Researcher: The target is a bacterial phage-associated protein of the BcepMu gp16 family.

Target sequence: MIRTSEDVKNEFKRKGISISQWAVANGFQPNLVYDILAARRNPTRGQTHKIAVKLGLKRGEIVDDREIATAINA

Starting nanobody, numbered sequentially: QVQLQESGGGLVQAGGSLRLSCAASGTIYSIIYMGWYRQAPGKERELVAGIDDDGTTHYADSVKGRFTISRDNAKNTVYLQMNSLKPEDTAVYYCAVYGEDSRGSGRLYSYWGQGTQVTVSS

Backbone model:
């Protein structure tokens, strides 16, 4: 089930987790996480896609960068 | 309208120090995150250091132990103390500020400075 940016912000508050520290721990740039939560960036692919999926804002799969070449079945 | 005033950049010899400041003024939102980013020629903009509204900090590995971020919430100002500077630190440094509209909308707003040049000579 897709959640809202407010749902995500409330979870960070409920768990006492800094948004910026979460971003860094996952290898994401903090500005991209904030931009996605502010709806200033449409997360279509790459890091922004991974952020949005991991936060439950978007349905999708996360593919490790090392596996991109084999991720699409021909 | 929010304006960001960056200062403290310049030319310094390797091993030297600089202190960057970024003050936010104008229509005041509740500021939740302030950070410094840098971009060297031919490279992507990268995180240097950030600080949230509870004082929690984080740093890029390349600057840990040499740079210290701090903020003065009363002045809406973020500082970056840069010690033991290396030629690799040469870049344009950008201040970023993220705030929340306190008038009930809860919308997030972002502002970026124009950048300040830091040049470290060997």
């Amino acid at each position: 089930m897709i959640r809202t940016s407010e749902d995500v912000k409330n979870e960070f508050k409920r768990k006492g987790i800094s948004i910026s520290q979460w971003a860094v721990a996952n290898g994401f740039q903090p500005n991209l996480v904030y931009d996605i939560l502010a709806a200033r960036r449409n997360p279509t692919r790459g890091q922004t896609h991974k952020i949005a999926v991991k936060l439950g804002l978007k349905r999708g799969e996360i593919v490790d960068d090392r596996e991109i070449a084999t991720a699409i079945n021909a | 309208q929010v304006q960001l005033q960056e200062s403290g950049g310049g030319l310094v010899q390797a091993g030297g120090s600089l202190r960057l400041s970024c003050a936010a003024s104008g229509t005041i939102y509740s500021i939740i995150y302030m950070g410094w980013y840098r971009q060297a020629p031919g490279k992507e903009r990268e995180l240097v250091a950030g600080i949230d509204d509870d004082g929690t900090t984080h740093y890029a590995d390349s600057v840990k132990g040499r740079f210290t971020i701090s903020r003065d919430n009363a002045k809406n100002t973020v500082y970056l103390q840069m010690n033991s500077l290396k030629p690799e630190d040469t870049a344009v440094y950008y201040c970023a500020v993220y705030g929340e509209d306190s008038r009930g909308s809860g919308r997030l707003y972002s502002y970026w400075g124009q950048g300040t040049q830091v040049t470290v000579s060997s």

Modeller: All structures and binding outcomes here are computed, and none is measured.

Researcher: Does the nanobody bind better with serine 110 to leucine, in CDR3?

Modeller: No, it is predicted to bind worse. Neither this design nor the starting baseline has a reliable placement on the target, so contacts cannot explain why.

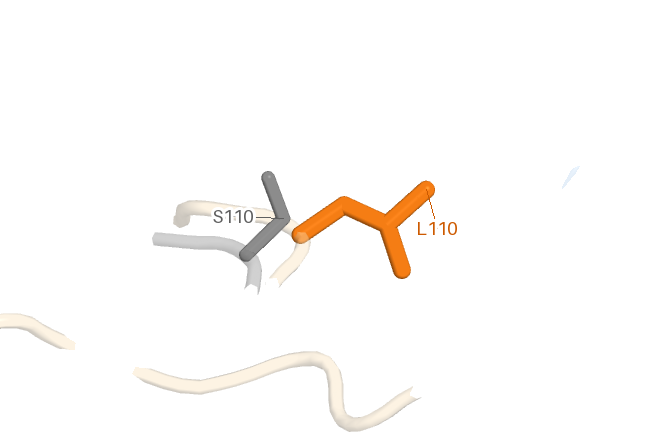
Serine 110 to leucine, with the old binder overlaid on the new pose and no target residue near enough to draw; close-ups show old side chains gray, new ones orange and target residues blue. These views use one predicted model apiece and draw its polar contacts as dashes; only those that persist from model to model count as bonds in the text.

Researcher: Tyrosine 33 to phenylalanine in CDR1, with tyrosine 98 to leucine in CDR3, would impair recognition. True?

Modeller: True, predicted recognition suffers. Both positions lose a hydroxyl and one loses its ring, but the pose remains too uncertain to blame either.

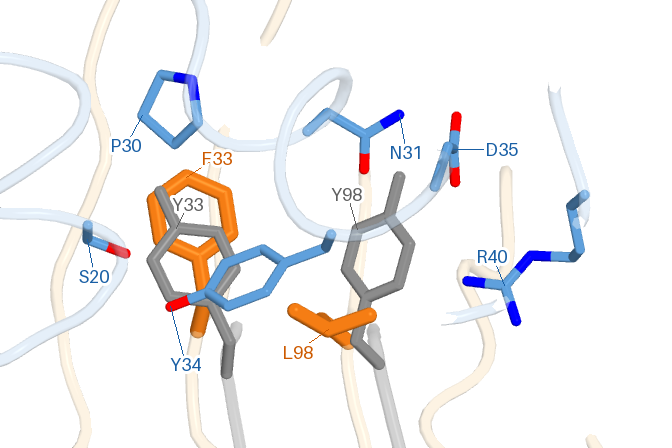
Tyrosine 33 to phenylalanine and tyrosine 98 to leucine, with target Pro30, Asn31, Tyr34 and Asp35.

Researcher: How does aspartate 52 to histidine, in CDR2, compare with the baseline?

Modeller: Its predicted affinity falls short. A small acid becomes a larger ring, again without a dependable pose to interpret.

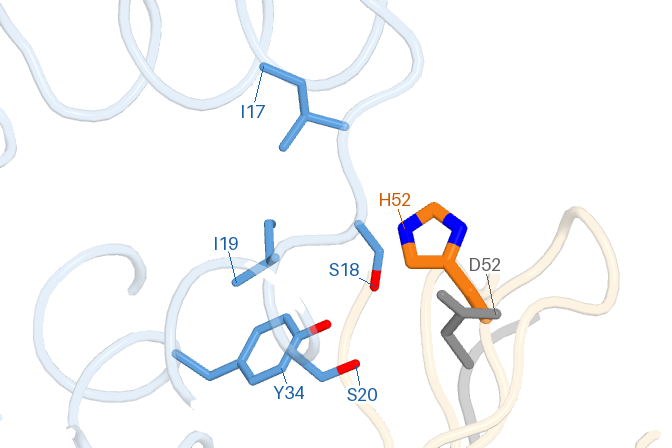
Aspartate 52 to histidine, with target Ser18, Ser20 and Tyr34.

Researcher: Does glycine 106 to asparagine, in CDR3, improve complementarity?

Modeller: Yes, predicted binding improves. A credible pose emerges, with the new amide hydrogen-bonding to target Lys13. Glycine has no side chain to offer, and replacing it may also steady the loop. This becomes the baseline.

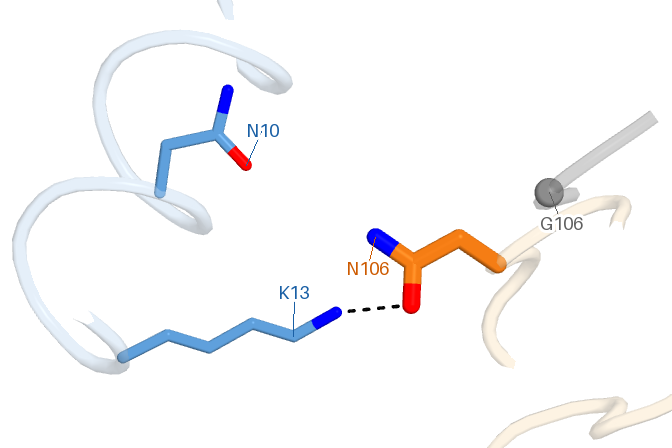
Glycine 106 to asparagine, with target Asn10 and Lys13.

Researcher: Is binding better with aspartate 52 to leucine and tyrosine 109 to phenylalanine?

Modeller: No, it is predicted to be far worse, and the pose becomes unreliable. In the baseline, Asp52 hydrogen-bonds to target Ser18 and Ser20, while Tyr109 only grazes target Arg40. Leucine's side chain cannot make those bonds, the likelier cause, although the mutations come together.

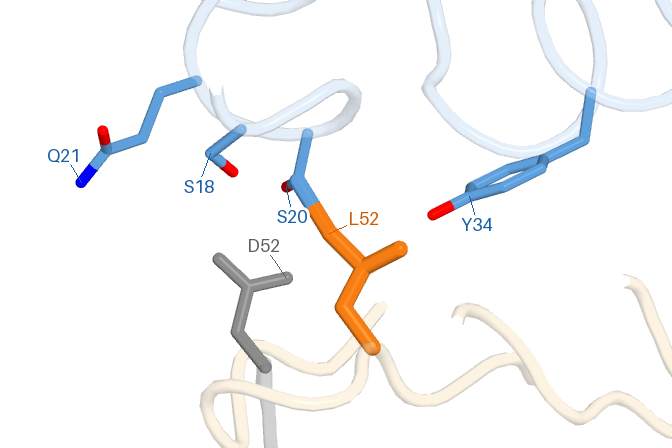
Aspartate 52 to leucine, with target Ser18, Ser20 and Gln21.

Researcher: Tyrosine 98 to tryptophan with leucine 108 to alanine would impair recognition. True?

Modeller: Not true; predicted recognition holds steady. Trp98 keeps target Tyr34, leaves Asn31 and hydrogen-bonds to Asp35. Ala108 trades leucine's contacts with target Lys9, Tyr34 and Leu37 for a backbone hydrogen bond to Arg40. Elsewhere, binder Glu100 and Asn106 lose their bonds to target Lys13. Gains and losses seem to cancel, and the baseline stays.

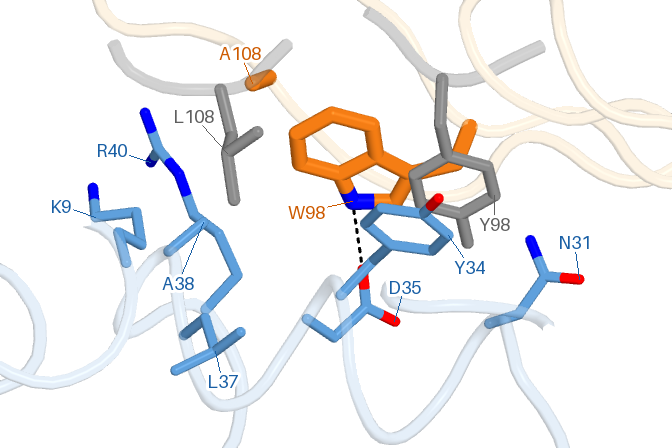
Tyrosine 98 to tryptophan and leucine 108 to alanine, with target Lys9, Tyr34, Asp35 and Arg40.

Researcher: How does tyrosine 33 to lysine compare?

Modeller: It falls far short in predicted affinity. Tyr33 rests against target Ser20, Pro30 and Tyr34, whereas lysine gives no trustworthy pose. A flexible, charged chain probably suits this uncharged patch poorly.

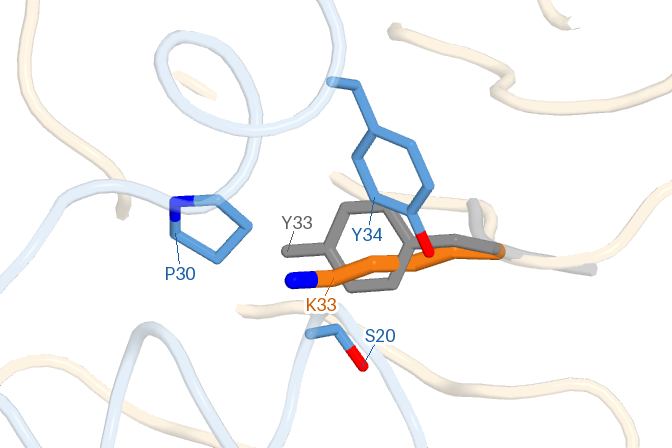
Tyrosine 33 to lysine, overlaid on the baseline pose, with target Ser20, Pro30 and Tyr34.

Researcher: Do aspartate 52 to threonine and tyrosine 98 to leucine improve the fit?

Modeller: No, predicted binding worsens sharply, with no settled placement. The design removes both the carboxylate that bonds to the target's serines and the ring lying against its Asn31 and Tyr34. Either loss could matter.

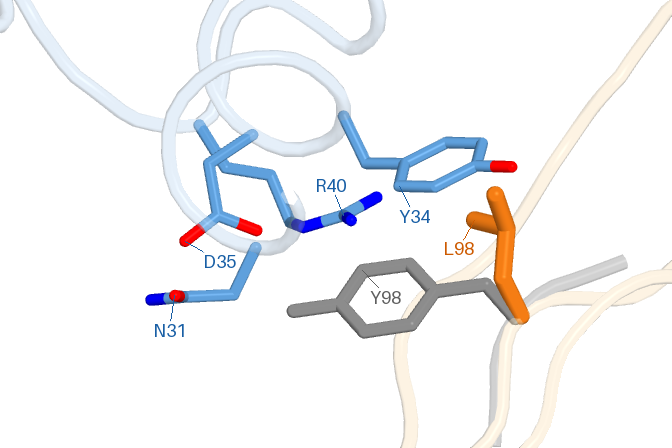
Tyrosine 98 to leucine, overlaid on the baseline pose, with target Asn31, Tyr34 and Asp35.

Researcher: Does it bind better with aspartate 52 to valine alone?

Modeller: No, the prediction is far worse, and the pose is uncertain. Valine offers target Ser18 and Ser20 no side-chain hydrogen bonds. Since histidine and the threonine design also fare poorly, I infer that the site favors a compact carboxylate over polarity in general.

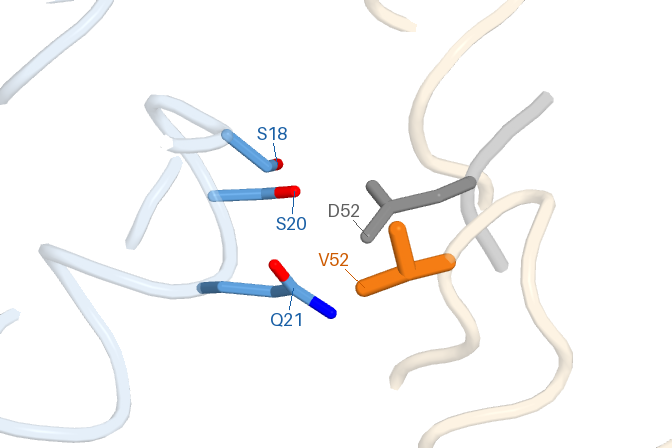
Aspartate 52 to valine, with target Ser18, Ser20 and Gln21.

Researcher: Tyrosine 33 to tryptophan with tyrosine 98 to glutamate would impair recognition. True?

Modeller: True, severely so in the prediction, which has no dependable pose. Both tyrosines touch target Tyr34 in the baseline. Tryptophan may crowd that area, and glutamate may be repelled by target Asp35, but the effects cannot be separated.

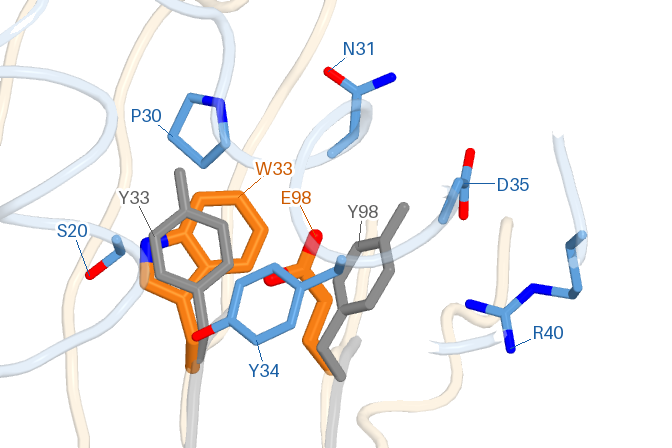
Tyrosine 33 to tryptophan and tyrosine 98 to glutamate, overlaid on the baseline pose, with target Pro30, Tyr34 and Asp35.

Researcher: Where do isoleucine 32 to valine and tyrosine 109 to isoleucine leave affinity?

Modeller: Below the baseline, as modelled, with an uncertain placement. Valine shortens a side chain that leans on target Tyr34, and position 109 loses a ring that brushes target Arg40. Those contacts don't establish which mutation is responsible.

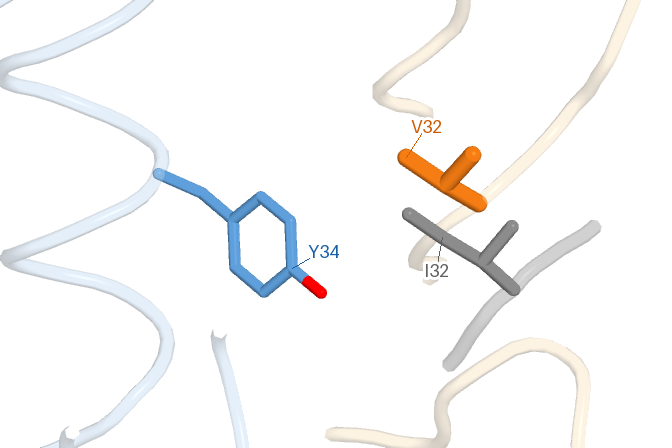
Isoleucine 32 to valine, with target Tyr34.

Researcher: Do tyrosine 33 to lysine and serine 110 to leucine improve complementarity?

Modeller: No, predicted binding is much worse, and the pose is unresolved. Leucine removes the hydroxyl of Ser110, which hydrogen-bonds to target Arg40. Lys33 alone already causes a large drop, so this says little about position 110.

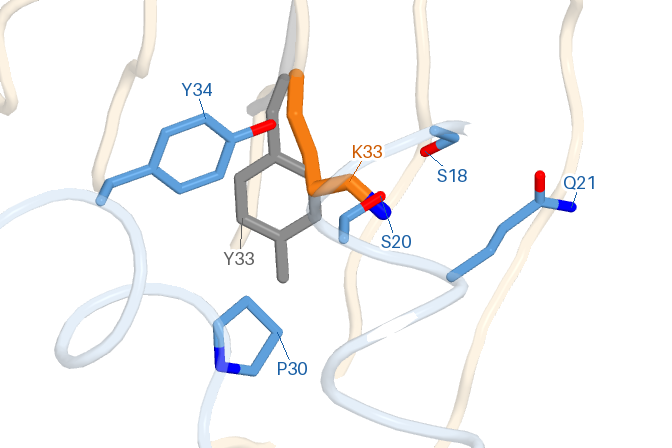
Tyrosine 33 to lysine, overlaid on the baseline pose, with target Ser20, Pro30 and Tyr34.

Researcher: Is binding better with tyrosine 33 to leucine and serine 110 to methionine?

Modeller: No, it is expected to be far worse, without a reliable pose. Leucine may not replace the flat ring against target Pro30 and Tyr34, though methionine also forfeits serine's bond to target Arg40.

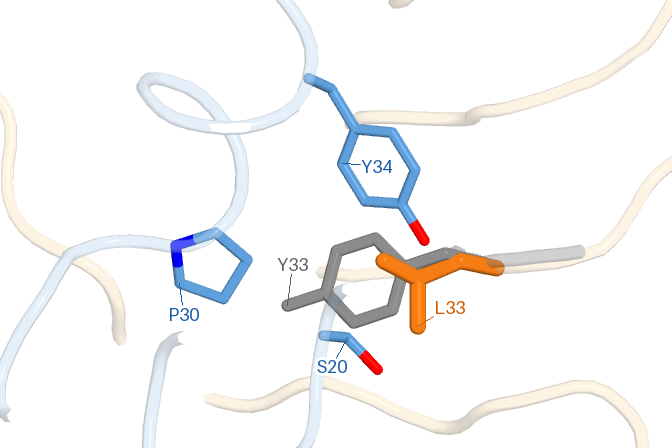
Tyrosine 33 to leucine, overlaid on the baseline pose, with target Ser20, Pro30 and Tyr34.

Researcher: Isoleucine 32 to aspartate with threonine 56 to isoleucine, in CDR2, would impair recognition. True?

Modeller: Not true; predicted recognition improves greatly. Position 32 exchanges contact with target Tyr34 for a salt bridge to Lys9, while Ile56 touches target Gln21 as threonine does. The pose shifts: binder Tyr33 leaves target Ser20 and Pro30 for Asn31, which binder Leu47 also meets. The charge pairing is a plausible explanation, but neither mutation is isolated. Both join the baseline.

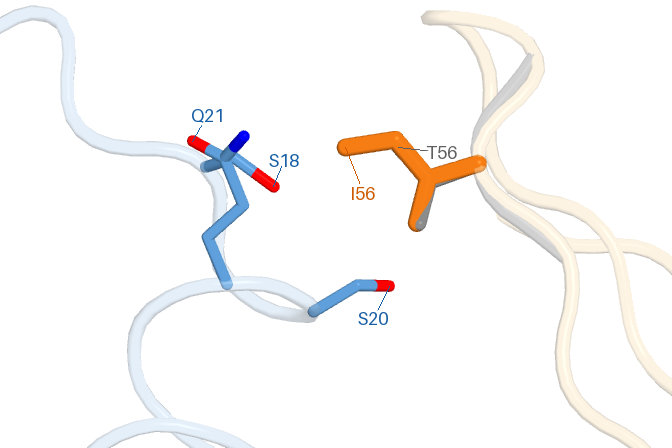
Threonine 56 to isoleucine, with the old binder overlaid on the new pose, beside target Ser18, Ser20 and Gln21.

Researcher: How does tyrosine 33 to histidine compare?

Modeller: Its predicted affinity is far lower. His33 still touches target Tyr34 but loses Asn31, which binder Tyr37 now contacts. The smaller, more polar ring seems unable to cover the same surface.

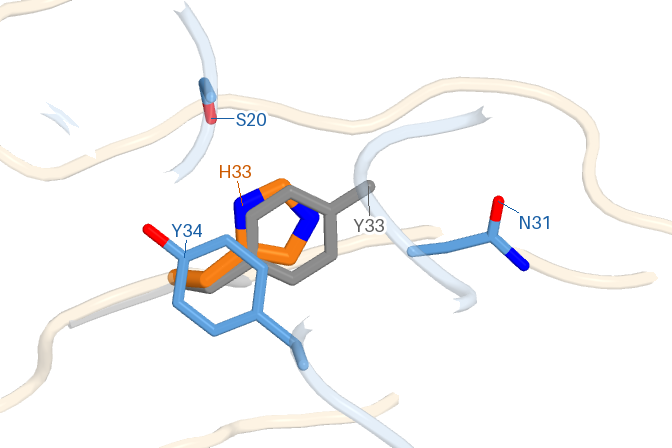
Tyrosine 33 to histidine, with target Ser20, Asn31 and Tyr34.

Researcher: Do tyrosine 33 to methionine and leucine 108 to isoleucine improve the fit?

Modeller: No, modelled binding worsens. Met33 likewise keeps target Tyr34 and loses Asn31. Ile108 retains target Lys9, Tyr34 and Leu37, but both it and binder Tyr98 lose Ala38. New contacts elsewhere apparently don't compensate.

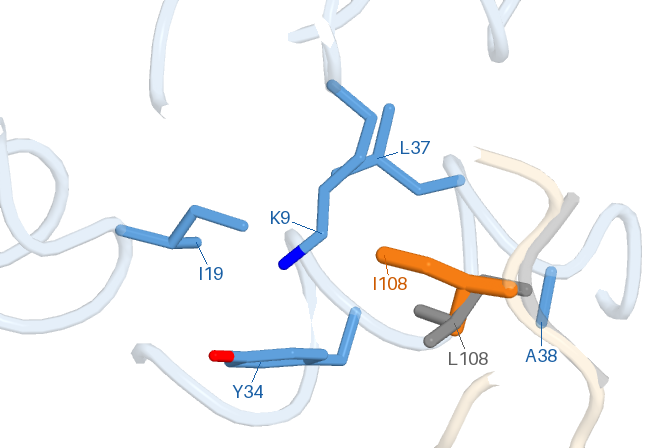
Leucine 108 to isoleucine, with target Lys9, Tyr34, Leu37 and Ala38.

Researcher: Does it bind better with leucine 108 to tyrosine?

Modeller: No, predicted binding is far worse. The ring reaches target Ile19 but loses Tyr34. Binder Asp32 loses its salt bridge to target Lys9, and binder Asn106 its hydrogen bond to target Lys13. The extra bulk probably disturbs these neighboring pairs.

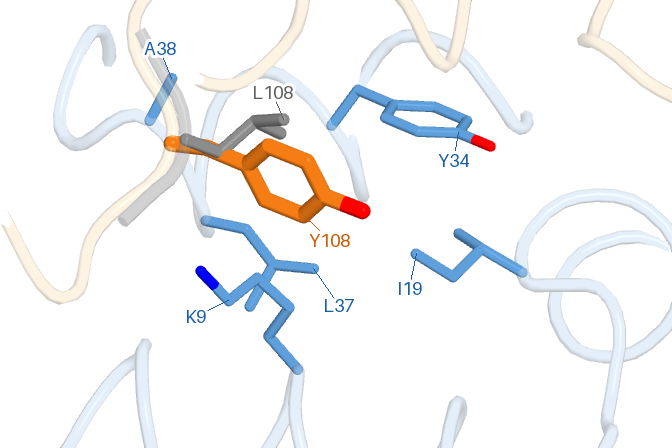
Leucine 108 to tyrosine, with target Lys9, Ile19, Tyr34, Leu37 and Ala38.

Researcher: Isoleucine 56 to phenylalanine with histidine 58 to asparagine would impair recognition. True?

Modeller: Not true; predicted recognition improves. Phe56 extends isoleucine's contact with target Gln21 to Ser20 and Val24, while Asn58 keeps histidine's contact with target Pro30. Binder Tyr98 loses target Ala38. The ring's broader coverage may explain the gain, though Asn58 could contribute. Both carry forward.

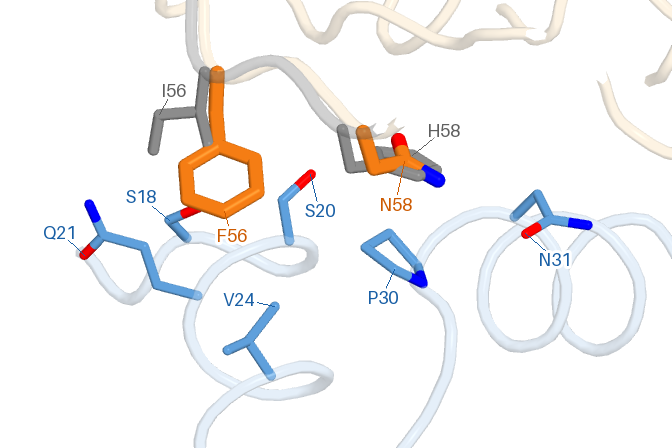
Isoleucine 56 to phenylalanine and histidine 58 to asparagine, with target Ser20, Gln21, Val24 and Pro30.

Researcher: How do aspartate 32 to glutamine and tyrosine 33 to glutamine compare with the baseline?

Modeller: They fall far short in predicted affinity. Neutral Gln32 touches target Tyr34 instead of forming the Lys9 salt bridge. Gln33 keeps target Asn31 and Tyr34, even hydrogen-bonding to Asn31, but binder Asn106 loses its bond to target Lys13 and binder Phe56 loses target Gln21. New hydrogen bonds apparently cannot offset the combined losses.

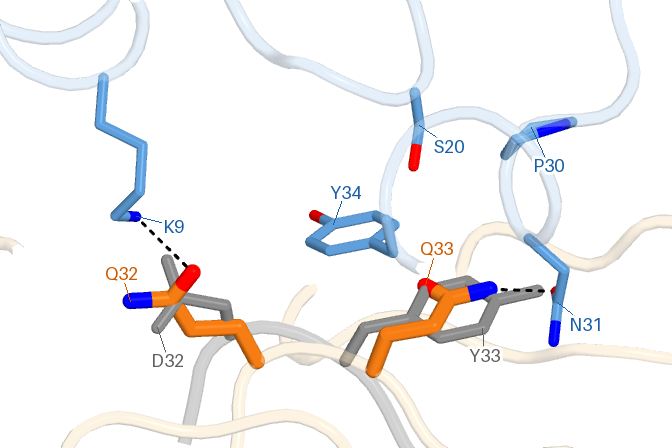
Aspartate 32 to glutamine and tyrosine 33 to glutamine, with target Lys9, Asn31 and Tyr34.

Researcher: Which design is best overall?

Modeller: The one carrying Asp32, Phe56, Asn58 and Asn106. It is predicted to bind far better than the start, with a confidently modelled interface.

Final sequence: QVQLQESGGGLVQAGGSLRLSCAASGTIYSIDYMGWYRQAPGKERELVAGIDDDGFTNYADSVKGRFTISRDNAKNTVYLQMNSLKPEDTAVYYCAVYGEDSRGSNRLYSYWGQGTQVTVSS

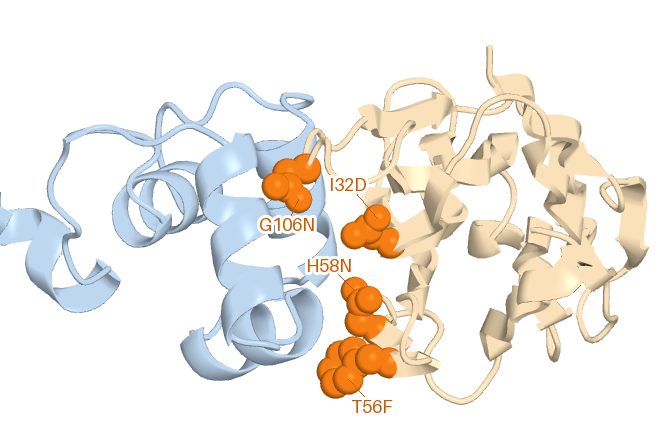
The final complex, with the target pale blue, the binder pale orange and side chains that differ from the start as orange spheres.

Researcher: What does this target want from a binder?

Modeller: The predictions favor complementary charges along the target's first helix. Binder Asp32 pairs with its Lys9, Glu100 with its Lys9 and Lys13, and Arg107 with its Glu6, while the amide of binder Asn106 hydrogen-bonds to its Lys13.

Around target Tyr34, they favor tyrosine at binder position 33, which also covers target Asn31, and an aromatic hydrogen-bond donor at 98 for target Asp35. Binder Leu108 fits against target Leu37 and Ala38, although alanine is tolerated there alongside Trp98.

In CDR2, they favor aspartate at 52 for target Ser20, and phenylalanine at 56 over target Gln21 and Val24, accompanied by Asn58 against target Pro30. Framework Leu47 and Trp112 add contacts with target Asn31 and Arg40, respectively.

They disfavor replacing binder Tyr33 or Asp52, putting a bulky ring at 108, and combinations that break the bonds to the target's lysines without compensation.